Researcher: The target is a DUF2249 domain-containing protein from Ramlibacter: MPGRSADNTTSDHAGPPMTPETDRPCSPPDDGECPPPTRAAAEQWHDGQTVHIDVRGMVPPQPLVAILRLVRSMPPAQVVAHLDRDPVMLYPELAELGWEASPMPGDAGEVRLLLRRIP

The starting minibinder is: NNYYHYDYVLLRAKNPLYVFVFEYRRKGSPYVYVYIWRIYKNGDYKLIKKFKKKKDEPFDYEKYIVQ

Predicted starting complex, target first:
Amino acid sequence: MPGRSADNTTSDHAGPPMTPETDRPCSPPDDGECPPPTRAAAEQWHDGQTVHIDVRGMVPPQPLVAILRLVRSMPPAQVVAHLDRDPVMLYPELAELGWEASPMPGDAGEVRLLLRRIP
Amino acid sequence: NNYYHYDYVLLRAKNPLYVFVFEYRRKGSPYVYVYIWRIYKNGDYKLIKKFKKKKDEPFDYEKYIVQ
């Protein structure tokens, strides 16, 4: 298949806020400004030799931690990461572990990365 | 609410990593919420401190890094 990705268009969502669950009332003693949302663990699933990890909606540093844990423990052949924004701070940490990241076409509002171990 | 966002600064101090998260909640607020995380090589992580500060005050990262 040629590299024509008609649906790749949301790459400019570098750094959208992780926001839908931040609508809850502020708790005391906040100044009426809400704390960040809490979140369950990242969703993961297998597609053949590829592990998908979806960290959208998680607050920092959870997306970073979840991805780094995955690539360290029982590392899969490759990973597809689904994120809310370009994880600029992740790339040096992946390189330290011998992994590289490349962008993939994603859905609207999604940053999608292919993570592969450097041979 | 298109203003709400986080900025990150990652600093490596010997071992572990430190992640400084700056949470901007609303445009009119003079404050930013600061979260300081320590991330260990084994994947564990710990919240060291949470507080708010004025947006325009300088931030001294070295004050919070423990060797």

Modeller: All structures and outcomes here are computed predictions, not measurements.

Researcher: The first round changes the binder's R to K at position 38, a strand site without steady target contact. Predicted gain, loss, or wash?

Modeller: A wash, so we keep the starting design. Lysine preserves the charge and finds no partner either.

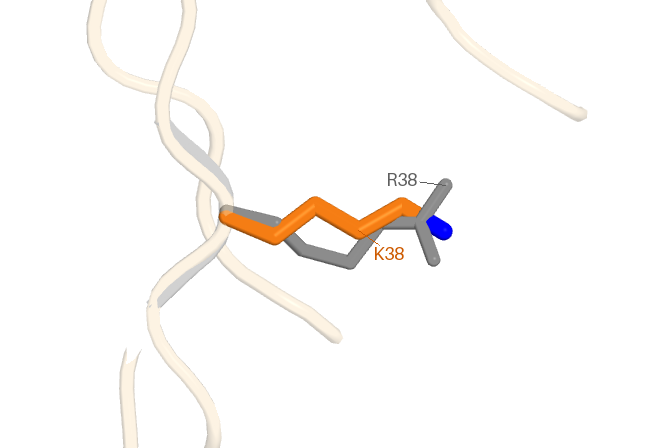
R to K at position 38, with no target residue near enough to draw; close-ups show old side chains gray, new ones orange and target residues blue. Only one of the repeated predictions is pictured each time, with dashes for its possible hydrogen bonds; the text goes by what most predictions agree on, which may be fewer bonds.

Researcher: Evaluate Y to M at position 8 with R to N at 26. The tyrosine touches target P60, R85 and M89; the arginine salt-bridges target E33.

Modeller: Predicted affinity increases, making this the best design so far. Binder M8 meets target P61, binder L10 gains target L64, and the salt bridge goes. Flexible methionine may suit this nonpolar patch better, though neither change is isolated.

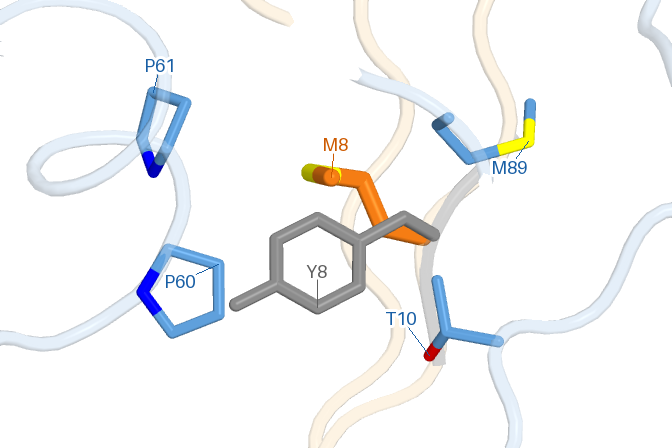
Y to M at position 8, with target T10, P60, P61 and M89.

Researcher: Does Y to P at position 4 with K to P at 41 strengthen binding? The tyrosine rests against target P35 and P36; the lysine's backbone hydrogen-bonds to target R72.

Modeller: No, predicted binding stays about the same, so neither is kept. The backbone bond survives, while position 4 loses its contacts, suggesting they contribute little.

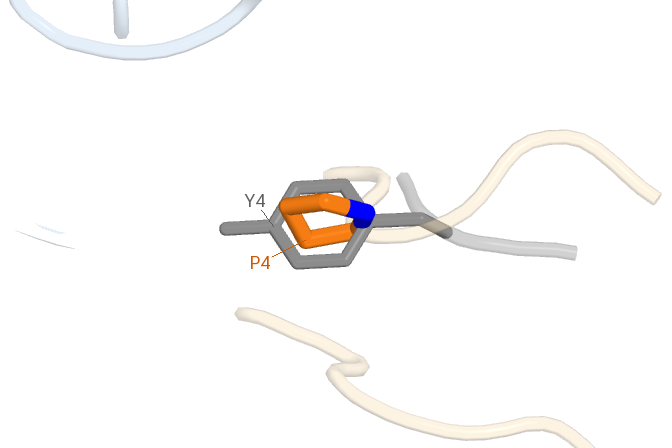
Y to P at position 4, with no target residue near enough to draw.

Researcher: Next, Y to V at position 3, which lacks a steady partner, and R to F at 25, which touches target D31. Gain, loss, or wash?

Modeller: A predicted loss, and both are dropped. Binder F25 meets target M18 instead. Removing a positive charge near an acidic stretch may be the cost.

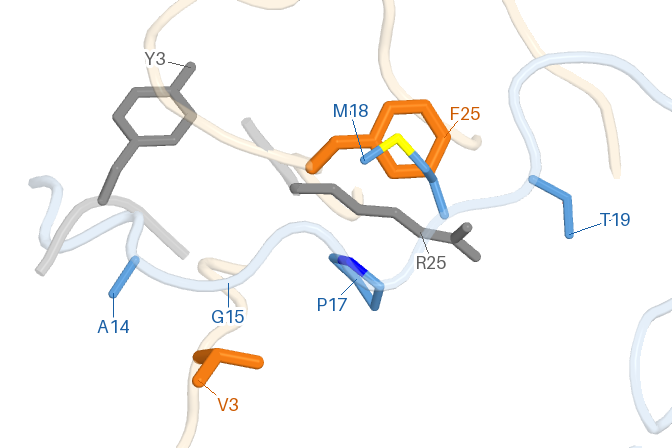
R to F at position 25 and Y to V at 3, with target A14, P17 and M18.

Researcher: Evaluate L to M at position 10, R to K at 25 and G to R at 43. The leucine touches target L64, M89 and E93, the arginine D31, and the glycine's backbone bonds to R69.

Modeller: Predicted affinity falls sharply, so none stays. No reliable pose emerges to explain why. Glycine may permit a backbone shape that arginine resists.

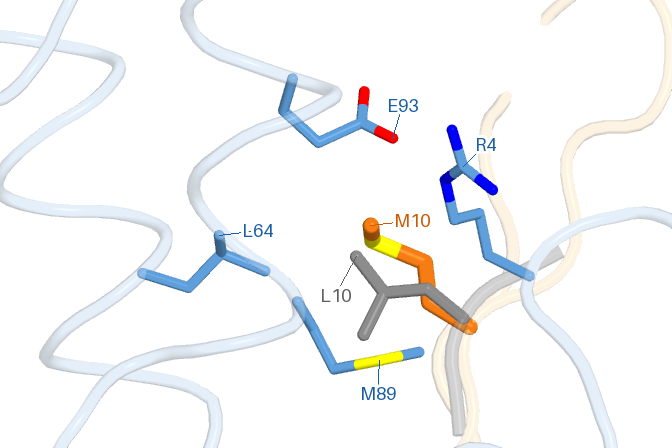
L to M at position 10, with target R4, L64, M89 and E93.

Researcher: Do M to Y at position 8, V to K at 9 and R to P at 25 strengthen binding? The old residues respectively touch target P61, graze M89 and touch D31.

Modeller: No, modelled binding weakens, and all are discarded. The binder sits differently, with its Y8 against target P60 and R85 and the other new residues unengaged. That fits a preference for methionine without proving it.

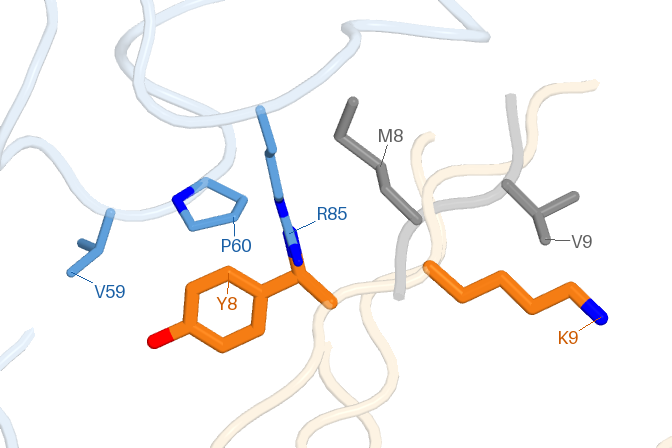
M to Y at position 8 and V to K at 9, with target V59, P60 and R85.

Researcher: Take L to V at position 10, N to R at 26 and Y to N at 33. The leucine contacts target L64, M89 and E93; the others skim target E33 and D31, respectively. Gain, loss, or wash?

Modeller: A predicted gain, and all carry forward. Binder V10 retains only target M89, while binder R25 and R26 meet target G32 and binder I39 reaches target P61. Compact valine suits strands and may help the sheet settle, but its share is unknown.

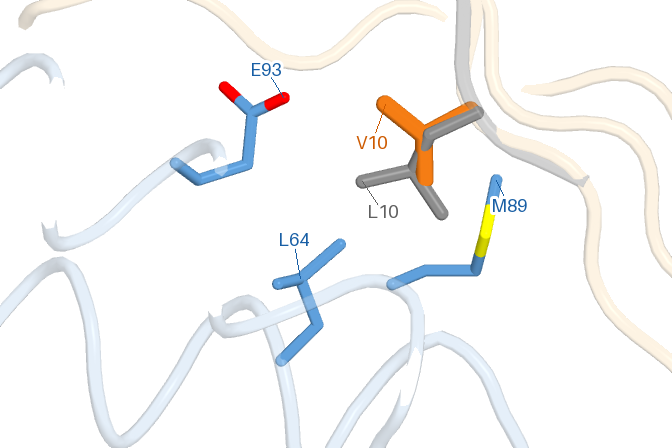
L to V at position 10, with target L64, M89 and E93.

Researcher: Evaluate Y to F at position 4, R to E at 12 and K to R at 46. The tyrosine touches target P35 and P36, the arginine P92 and E93, and the lysine nothing consistently.

Modeller: Computed affinity decreases, so none is kept. Phenylalanine preserves the proline contacts, but binder E12 disengages, plausibly repelled by target E93.

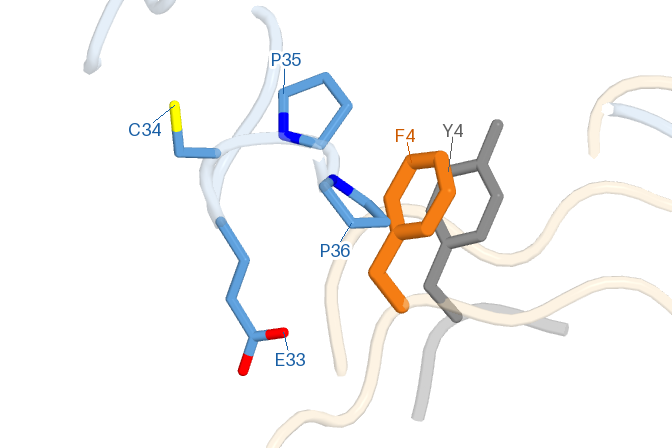
Y to F at position 4, with target E33, C34, P35 and P36.

Researcher: Do M to R at position 8, R to K at 25 and Y to F at 45 strengthen binding? The methionine touches target P61 and L64, the arginine G32, and the tyrosine V65 and R69.

Modeller: No, predicted binding is far weaker, and all are dropped. The binder's placement is uncertain, so blaming a charge on the nonpolar patch is only a guess.

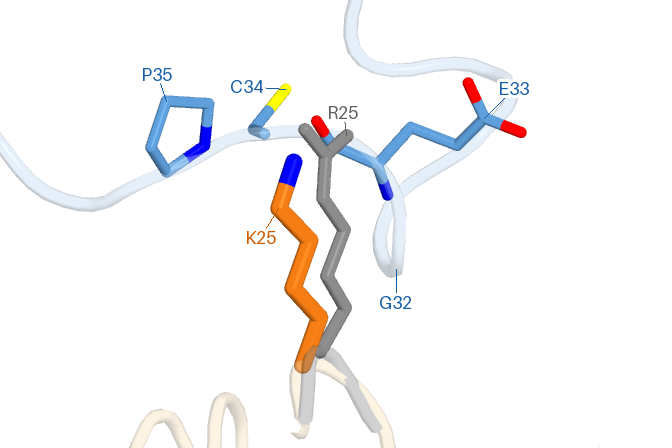
R to K at position 25, with target G32, E33, C34 and P35.

Researcher: Now Y to P at position 4, H to R at 5 and D to T at 56. Only the tyrosine has steady partners, target P35 and P36. Gain, loss, or wash?

Modeller: A predicted gain, giving the best design so far. None of the new residues makes steady contact, so the cause is unclear, though binder R12 trades target P92 for E96 as the pose shifts.

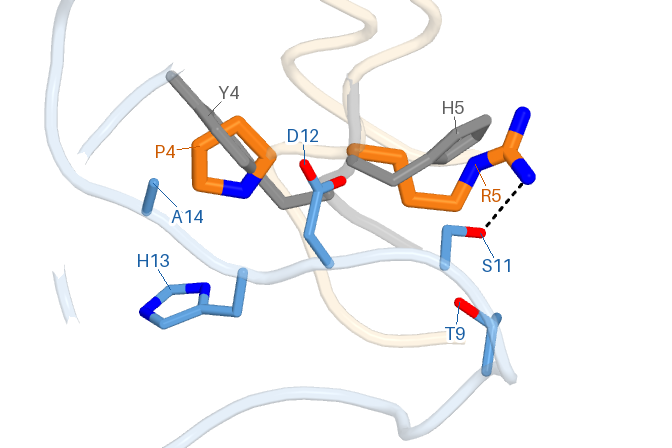
Y to P at position 4 and H to R at 5, with target T9, D12, H13 and A14.

Researcher: Evaluate V to A at position 19, which brushes target P61 and L64.

Modeller: Predicted affinity increases, and alanine stays. It only grazes target P61, but binder Y45 now reaches that proline. A smaller side chain may let its neighbours fit closer.

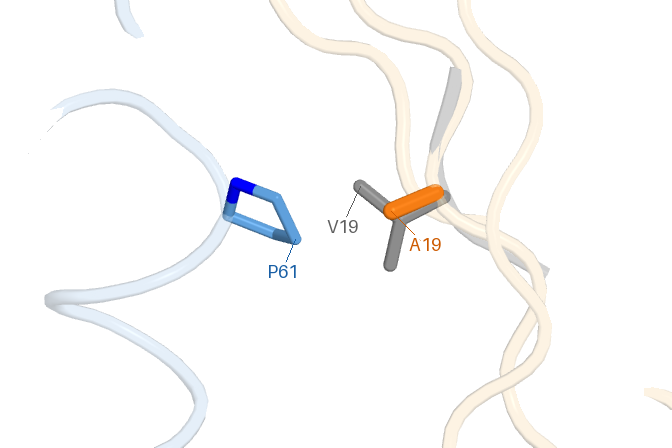
V to A at position 19, with target P61.

Researcher: Does S to D at position 29 with K to P at 41 strengthen binding? The serine has no steady partner; the lysine lies against target R72.

Modeller: No, modelled binding is about the same, so neither stays. Binder D29 is unengaged, and binder P41 bonds to target R72 through its backbone, suggesting the lysine side chain is dispensable.

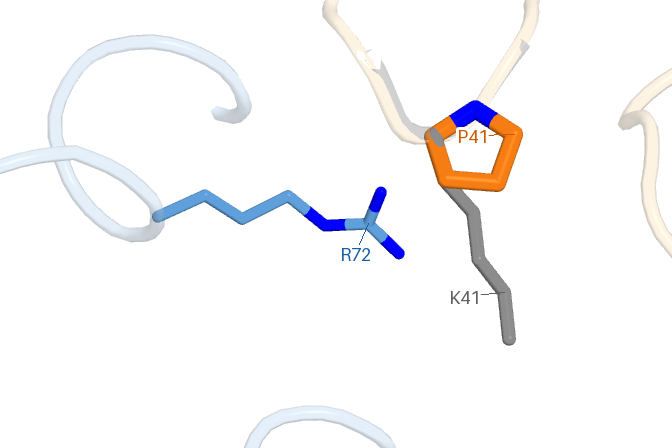
K to P at position 41, with target R72.

Researcher: Consider R to F at position 5, V to F at 10 and K to R at 46. The arginine now touches target A14, the valine M89, and the lysine nothing steadily. Gain, loss, or wash?

Modeller: A large predicted loss, and none survives. In a different pose, binder F5 loses contact while binder F10 meets target L64 and M89. Its ring may be too bulky for the earlier fit.

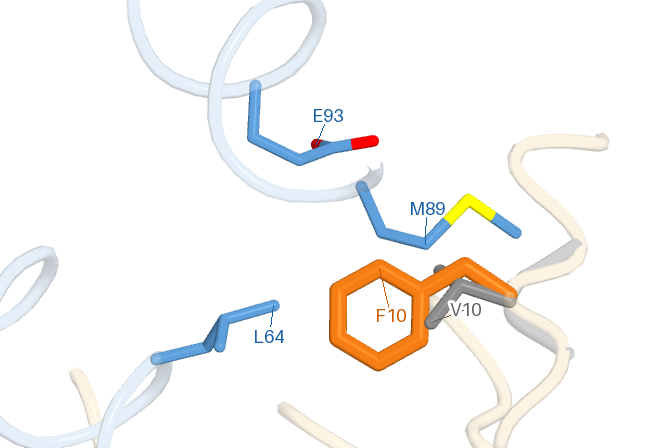
V to F at position 10, with target L64, M89 and E93.

Researcher: Evaluate M to N at position 8, R to H at 12 and I to Y at 48. The methionine touches target P61 and L64, the arginine salt-bridges E93 and E96, and the isoleucine is unengaged.

Modeller: Expected affinity drops steeply, so all are discarded. The binder reorients, its N8 meeting target P60 and its H12 touching target M89 and P92 and hydrogen-bonding to E93. These probably replace the nonpolar packing and salt bridges poorly.

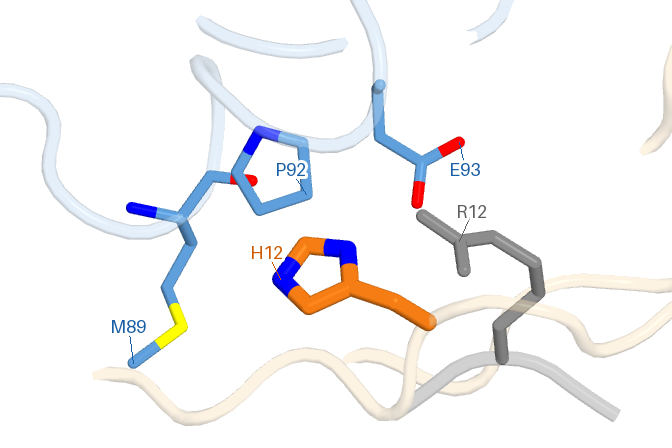
R to H at position 12, with target M89, P92 and E93.

Researcher: Do D to F at position 7, M to F at 8 and R to T at 12 strengthen binding? The aspartate grazes target T10; the methionine and arginine have the same partners as before.

Modeller: No, predicted binding is much weaker, and none is kept. There is no dependable pose to interpret, though threonine cannot form arginine's salt bridges.

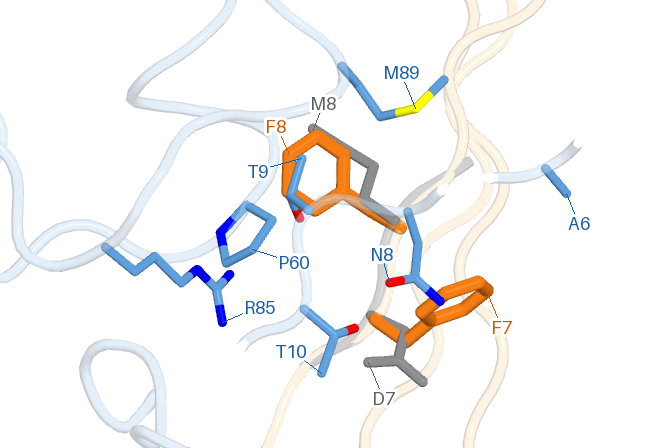
M to F at position 8 and D to F at 7, with target T10, P60, R85 and M89.

Researcher: Next, D to N at position 7, V to N at 10 and Y to D at 40. These respectively skim target T10, contact M89 and brush R72. Gain, loss, or wash?

Modeller: A large predicted loss, so all are dropped. The pose differs, and of the new residues only binder N10 makes steady contact, with target M89. A polar amide may suit that greasy partner badly.

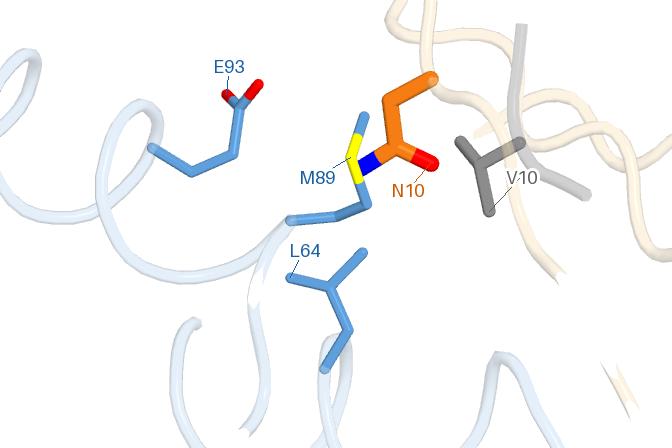
V to N at position 10, with target L64, M89 and E93.

Researcher: Evaluate R to E at position 12 alone, replacing the arginine paired with target E93 and E96.

Modeller: Predicted affinity decreases greatly, so arginine stays. The glutamate sits near those same acids, likely turning attraction into repulsion, and binder K41 loses target R72.

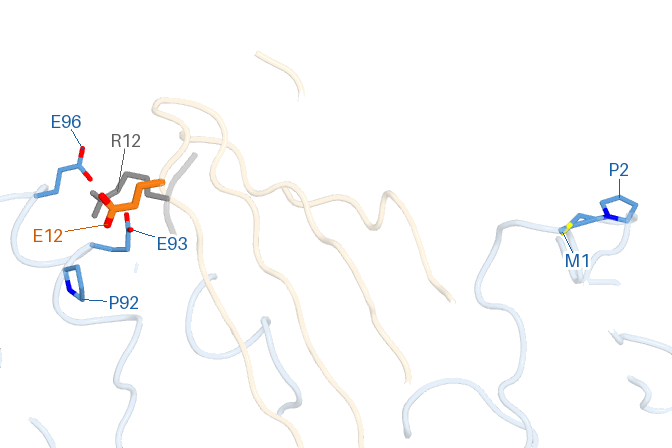
R to E at position 12, with target P92, E93 and E96.

Researcher: Which design is best overall?

Modeller: The one from the round with V to A at position 19. Its interface is confidently modelled, and it is predicted to bind far better than the start: NNYPRYDMVVLRAKNPLYAFVFEYRRKGSPYVNVYIWRIYKNGDYKLIKKFKKKKTEPFDYEKYIVQ

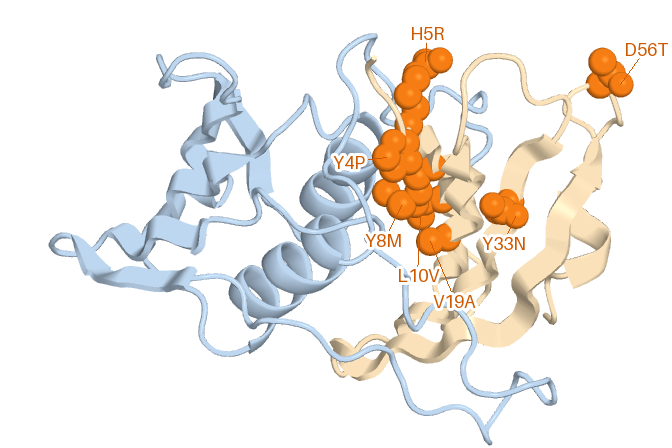
The final complex, with the target pale blue, the binder pale orange and side chains that differ from the start as orange spheres.

Researcher: What does this target want from a binder?

Modeller: The predictions favor nonpolar cover for target V59, P60, P61, L64, V65 and M89, supplied by binder Y6, M8, V10, V21, W37, I39 and Y45. They favor small alanine at position 19 and, less certainly because the changes come in groups, flexible methionine at 8 and compact valine at 10. Backbone bonds join binder Y6 and G43 to target R85 and R69, respectively.

The clearest preference is for arginine at binder position 12, facing target E93 and E96. The predictions argue against an acid there and, more tentatively, against aromatic or polar residues at 8 and 10.